Substitutions in a minibinder directed at a bacterial TNase-like domain

The target is a bacterial TNase-like domain-containing protein, with the sequence: MMLSYTYKAKVLRVVDGDTIDLEIDLGFRQFGKHRCRLHGIDTPETYGVKKDSVEYKAGWAAKDAVLKWLDQWALIEGEVGRCWEVLIRSHDGGYPRAGKYGRWIVEVYPYIQSDPKKKLSRKEVLNDNRSLNDYLVEAGHAVRKEY

The starting design is a helical minibinder of 94 residues: MSEEERKEIDKEAERDVREMIRRLERASKSGDEAAMEEAGYKAIKLLKDLRDGGVYDAASALIRVIESLTNFPEDVREQLKDIIKDVVEEMEEQ

Modelled complex:
């Protein structure tokens, strides 16, 4: 049995196309800051490849796509100005490969309150929206990883 | 994360760094520029992984060895400078 949990999080930094720093709301006024890996996908590298390579350019394009996605789907007015908020689904147990050296492995979803009259549960939001992970594959920035 | 899980992560990182050091020393002694380039790119990727995992003791050990080697191709040397700077900055941020 695989357990997964849903959390609200602020995006602190986009490190690269499949790695983001999150401040995760763990409930009970507890917050954790984690460098998280996007579950089930790989984006091209921006380190360890030549700067003129197709891969290097594709890696930066993937990072830019994440930034644009966040501006479109996660941008809200926060307490200290604008910030990026998302819903994430974590993967617990049995999936170590994307999380080398202990990173959290997550799916990232838009933070949606598009209709204030309709009180959607987190499950309903997740069911109705394409994840950032899936978007990156469908837009040609990432490939599926089976680990 | 439990203390046991942290210890296992640290052991994994130590093993990875030891293997990388052996690879770098072997490539350096070989005099083969292509081998040194390949080892250099692998070292860059390992430093990225160690940085992203917050395993700074292991990263520092690898950095020390890298800085002792002088025969990296120019593009590898420049990328090594960049990732080492990032590791040091993130380590200082804690």
């Amino acid at each position: 049995m695989m357990l997964s949990y849903t959390y609200k999080a602020k995006v602190l930094r986009v490190v690269d196309g499949d790695t983001i720093d999150l401040e995760i709301d763990l409930g009970f006024r507890q917050f954790g800051k984690h460098r998280c890996r996007l579950h089930g996908i790989d984006t091209p590298e921006t380190y360890g490849v030549k700067k003129d390579s197709v891969e290097y350019k594709a890696g930066w394009a993937a990072k830019d796509a994440v930034l644009k996605w966040l501006d479109q789907w996660a941008l809200i007015e926060g307490e200290v100005g604008r910030c990026w908020e998302v819903l994430i689904r974590s993967h617990d147990g049995g999936y170590p490969r994307a999380g080398k050296y202990g990173r959290w492995i997550v799916e990232v979803y838009p933070y949606i309150q598009s209709d204030p009259k309709k009180k959607l549960s987190r499950k309903e939001v997740l069911n109705d929206n394409r994840s950032l992970n899936d978007y990156l594959v469908e837009a040609g920035h990432a490939v599926r990883k089976e680990y | 994360m439990s203390e046991e899980e942290r210890k296992e992560i640290d052991k994994e990182a130590e093993r990875d760094v030891r293997e990388m050091i052996r690879r770098l020393e072997r490539a350096s002694k070989s005099g083969d520029e292509a081998a040194m380039e390949e080892a250099g790119y692998k070292a860059i990727k390992l430093l990225k992984d160690l940085r992203d995992g917050g395993v700074y003791d292991a990263a520092s050990a690898l950095i020390r060895v890298i800085e002792s080697l002088t025969n990296f191709p120019e593009d590898v040397r420049e990328q090594l400078k960049d990732i080492i700077k990032d590791v040091v900055e993130e380590m200082e941020e804690q």

The target site has three parts. One loop presents Y47, G48 and V49, followed by K50 and K51, and meets binder helices 2 and 4. Another carries K100 and Y101, whose ring lies against helices 1 and 2. The target's strands supply a charged patch of R13, D16 and R35.

All structures and binding outcomes here are computed, not measured. Each variant is made from the best design so far, the incumbent, and compared with it. Residues belong to the binder unless marked as the target's.

The first variant combines K45Q, I83Y and E90Y. K45 rests against target G48, I83 against target Y47, and E90 forms a salt bridge with target R35. The set is predicted to diminish binding greatly, and no reliable complex emerges. Loss of the charge pair or crowding by the tyrosines could be responsible.

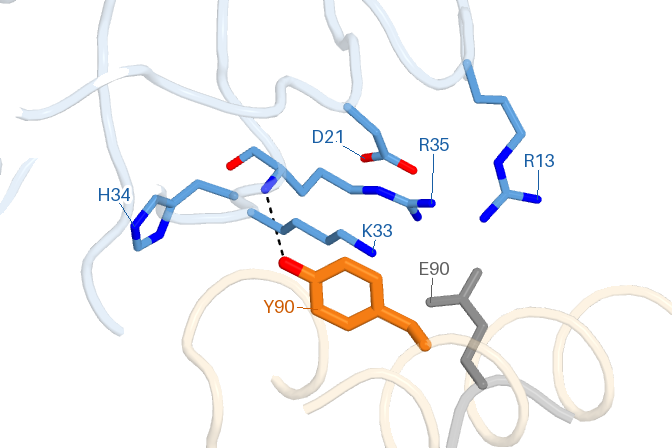
E90Y is shown near target R13 and R35, with the old side chain gray, the new one orange and target residues blue. Here and below, any dashes link polar atoms that lie close in one sampled model; the text counts only contacts that most of the models share.

K48D, R51E and Q79E make the interface more acidic. K48 pairs with target D16 and touches target Y47, R51 sits near the like-charged target R35, and Q79 hydrogen-bonds to the backbone of target G48 and V49. This variant is expected to be a far weaker binder. Its placement is uncertain, but an aspartate facing target D16 would plausibly turn attraction into repulsion.

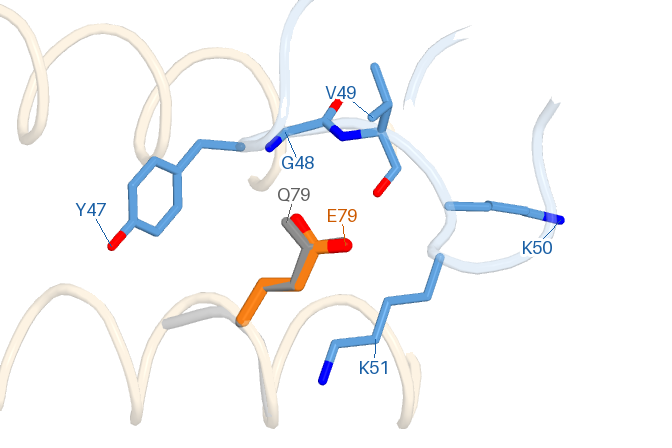
Q79E is overlaid on the incumbent's pose beside target G48 and V49.

I44A, K48M and R51L shorten the isoleucine lying against target Y47 and G48 and remove the positive charges near target D16 and R35. They are expected to reduce affinity sharply, leaving no well-defined binding mode. Methionine has roughly lysine's reach but cannot form its salt bridge, which may be part of the cost.

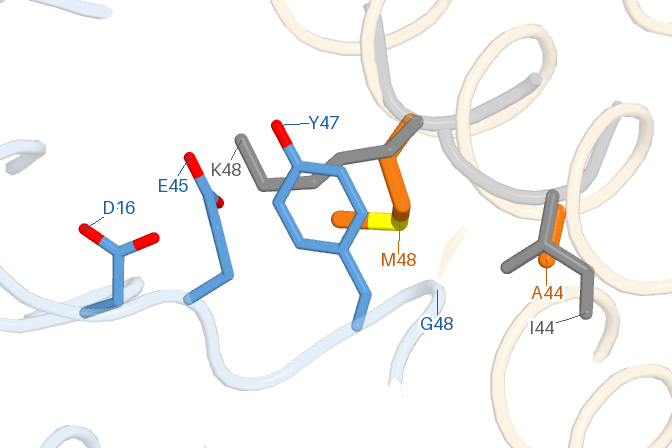
K48M and I44A appear with target D16, Y47 and G48.

Next come E12L, L46I and E90Q. E12 contacts target Y101, L46 grazes that ring, and E90 pairs with target R35. Binding is predicted to diminish greatly. L12 meets target K100 and Y101, while Q90 touches target R13 and hydrogen-bonds to target R35, with which R51 gains a backbone hydrogen bond. However, Y41 and K45 lose contact with target G48. The new contacts apparently fail to repay the lost salt bridge and loop packing.

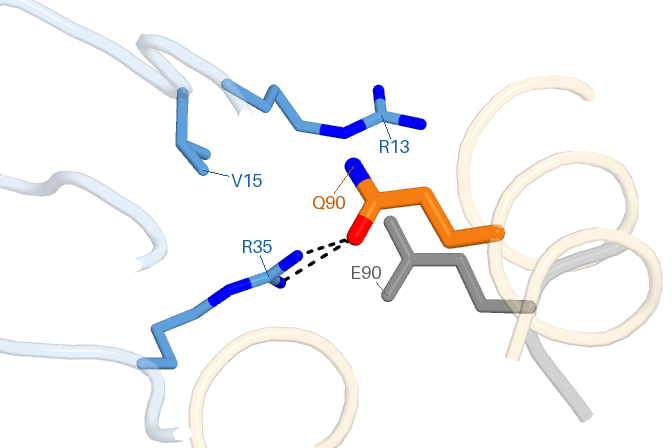
E90Q is shown with target R13, V15 and R35.

I9N, K45V and D52Q reach all parts of the site. I9 touches target Y101, K45 touches target G48, and D52 forms salt bridges with target R35 and R103 despite lying near the acidic target D16. A much weaker binder is expected, with no dependable pose. Neutralizing D52 may sacrifice more attraction than it relieves repulsion, though its effect is not isolated.

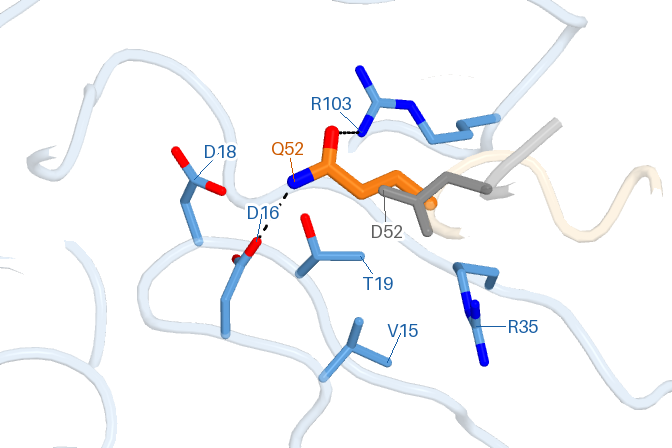
D52Q appears among target D16, R35 and R103.

E12D and L46A shorten side chains beside target Y101, while E90K reverses the charge paired with target R35. Together they are predicted to diminish binding severely. The complex is unresolved, but lysine would probably be unwelcome beside target R13 and R35.

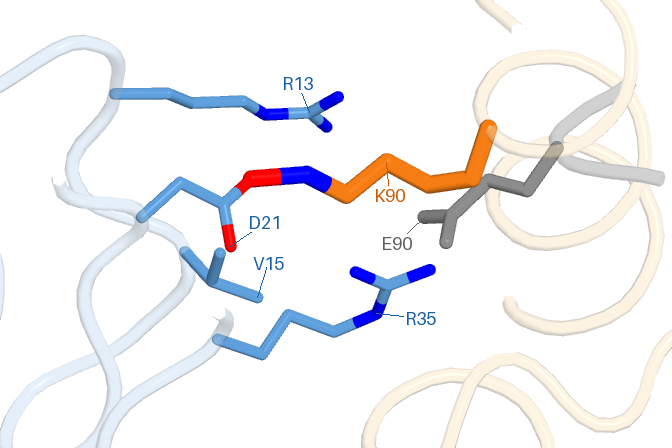
E90K is shown near target R13, D21 and R35.

K45F, L50I and D52E alter residues that contact, respectively, target G48, target Y101, and target R35 and R103. The combination is expected to reduce affinity. F45 still meets target G48, but I50 only brushes target Y101, and E52 keeps the bridge to target R103 alone. K48 leaves target D16 and Y47 to pair with target E45. Although L46 gains contact with target Y101 and R51 a backbone hydrogen bond with target R35, the result suggests that side-chain length and branching matter even when charge or hydrophobicity is conserved.

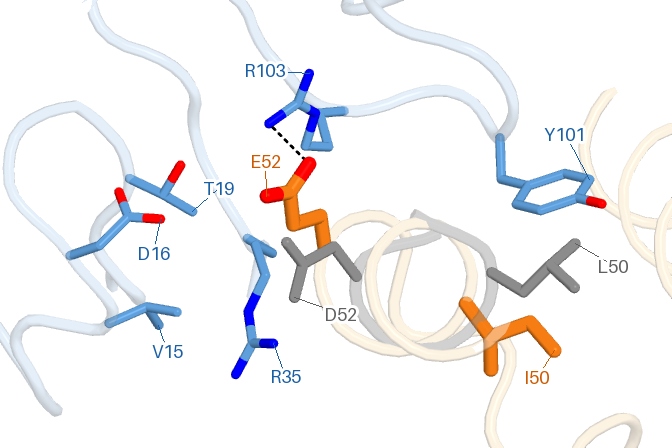
D52E and L50I appear with target R35, Y101 and R103.

Y41F, D52S and I83V each trim a side chain. Y41 lies over target G48 and V49, D52 engages the target arginines, and I83 meets target Y47. Affinity is expected to be greatly reduced, and the binder cannot be placed with confidence. Serine's inability to form salt bridges is one plausible cause.

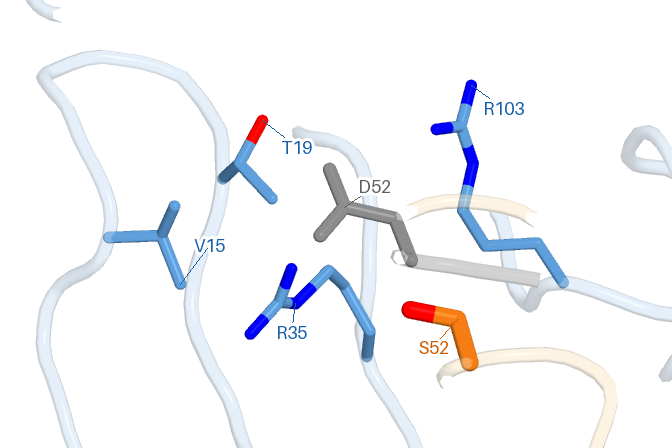
D52S is shown beside target R35 and R103.

D16E, K48M and Q79E change polar contacts: binder D16 hydrogen-bonds to target Y101, K48 pairs with target D16, and Q79 bonds to the target loop backbone. The prediction is for strongly diminished binding, without a trustworthy structure. Besides the missing lysine charge, glutamate lacks glutamine's hydrogen-bond donor, which the backbone may require.

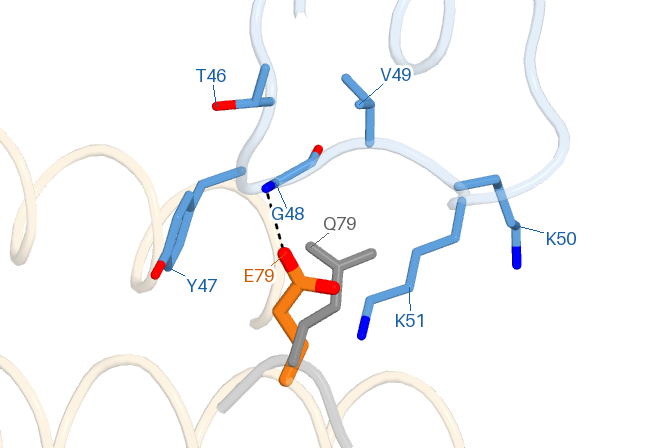
Q79E appears alongside target Y47, G48 and V49.

Another variant carries I44V, I83L and M91R. Both isoleucines contact target Y47, I44 also meets target G48, and M91 has no stable partner on the target. These substitutions are expected to enhance affinity, and all pass into the new incumbent. V44 and L83 keep the same partners, while R91 makes no lasting contact. Y41 gains target K50, L46 gains target Y101, and K45 shifts from target G48 to target E45. The D82 bridge to target K51 and the D86 hydrogen bond to target Y47 disappear. Reshaped hydrophobic side chains may let the helices settle better, but no single substitution can take the credit.

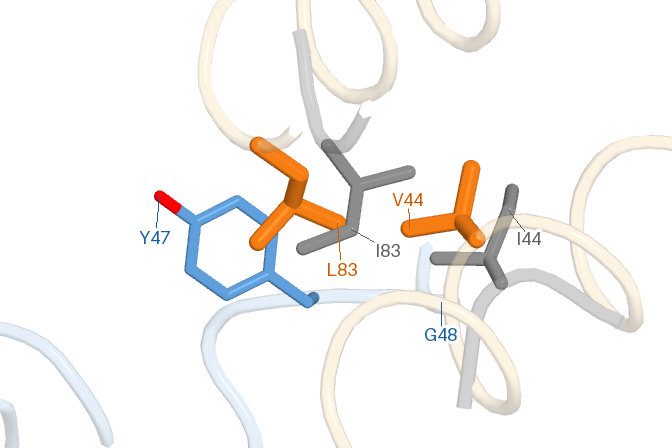
I44V and I83L are shown with target Y47 and G48.

On this background come K7R, I9S and E38D. I9 leans on target Y101, whereas K7 and E38 make no consistent target contact. The set is predicted to boost binding and is carried forward as the incumbent. S9 only skims target Y101, R7 and D38 remain unengaged, and D86 loses a salt bridge to target R13. These contacts do not explain the gain.

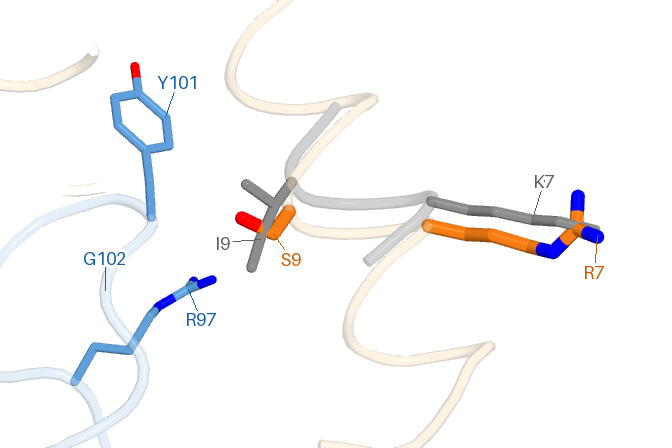
I9S and K7R appear with target R97, Y101 and G102.

Y41Q, R51E and D52E replace the ring covering target G48, V49 and K50 and alter both charged neighbours beside target R35. This variant is expected to be a far weaker binder, and its pose is uncertain. Any attraction between E51 and the target arginine may be outweighed by losing the ring or lengthening D52.

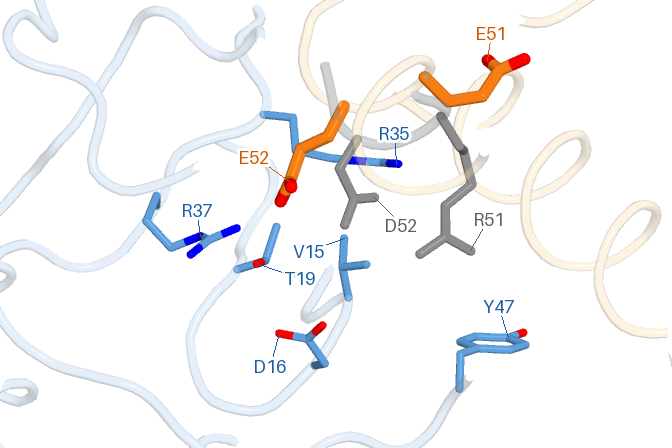
D52E and R51E are overlaid on the incumbent's pose near target D16, R35 and R37.

R7K, V44G and K48M revert a noncontacting position, remove the valine side chain against target Y47 and G48, and neutralize the partner of target D16. They are expected to reduce affinity greatly. G44 scarcely reaches target Y47, M48 touches that ring but forms no salt bridge, and E78 loses its bridge to target K51. Lost packing and charge pairing are likely causes, and glycine may also loosen the helix.

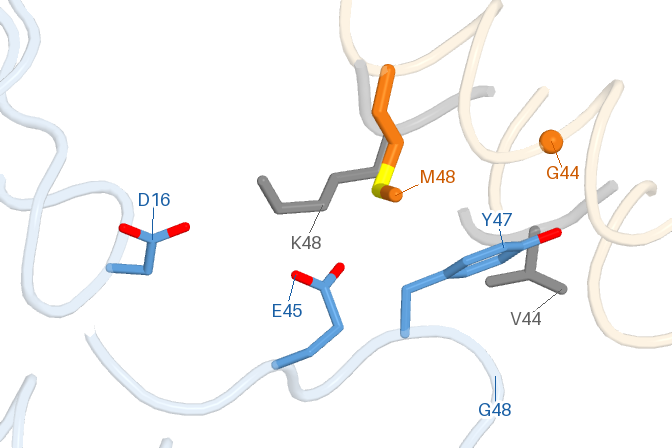
K48M and V44G are shown with target D16, Y47 and G48.

In the variant with M1Y, G53I and Q79I, the original M1 lightly contacts target G102, G53 grazes target K100 and Y101, and Q79 touches target Y47 while bonding to the adjacent backbone. Binding is predicted to diminish steeply, with no credible complex. Isoleucine cannot reproduce glutamine's side-chain hydrogen bonds, and at position 53 it may be too bulky.

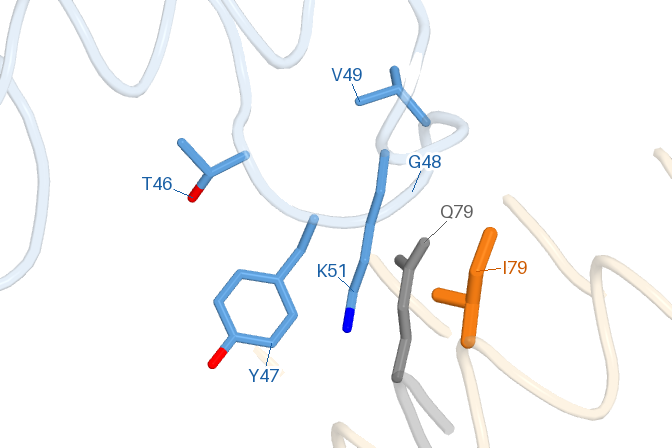
Q79I appears beside target Y47, G48 and V49.

D16E, G53R and D75Q involve both target loops. Binder D16 now pairs with target K100 as well as bonding to target Y101, G53 lies beside those residues, and D75 touches target K51. A much weaker binder is expected. No reliable pose shows why, but adding a positive charge and removing a negative one near target lysines is plausibly unfavorable.

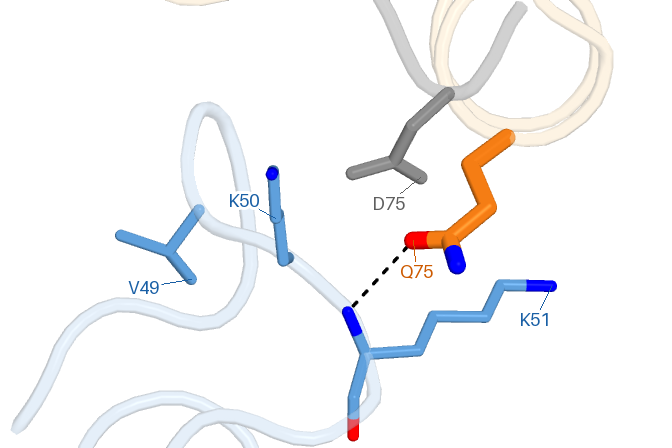
D75Q is shown with target V49, K50 and K51.

The best design overall carries K7R, I9S, E38D, I44V, I83L and M91R. It has a confidently modelled interface and is expected to be a far stronger binder than the start: MSEEERRESDKEAERDVREMIRRLERASKSGDEAAMEDAGYKAVKLLKDLRDGGVYDAASALIRVIESLTNFPEDVREQLKDLIKDVVEEREEQ

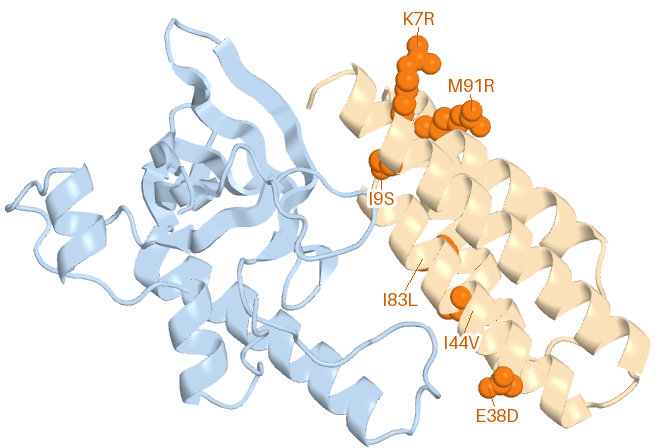
The final complex shows the target in pale blue and the binder in pale orange, with side chains that differ from the start as orange spheres.

Because substitutions come in groups, the preferences of individual positions remain inferences. Against target Y47 and G48, the predictions favor moderate aliphatic side chains, V44 and L83, flanked by the Y41 ring and a Q79 amide that bonds to the loop backbone. Around target Y101, they favor keeping the enclosure of E12, A13, D49, L50 and V55, with a hydrogen bond from binder D16 and little bulk at position 53.

They also favor matched charges: K48 for target D16, a short acid at D52 for target R35, and E90 for target R13 and R35. At the loops, binder E12, D16 and E78 pair with target R97, K100 and K51, respectively. The changes to avoid, on these predictions, are neutralizing or reversing the central charges, lengthening the aspartates at 16 and 52, replacing the Q79 amide, and shrinking position 44 below valine.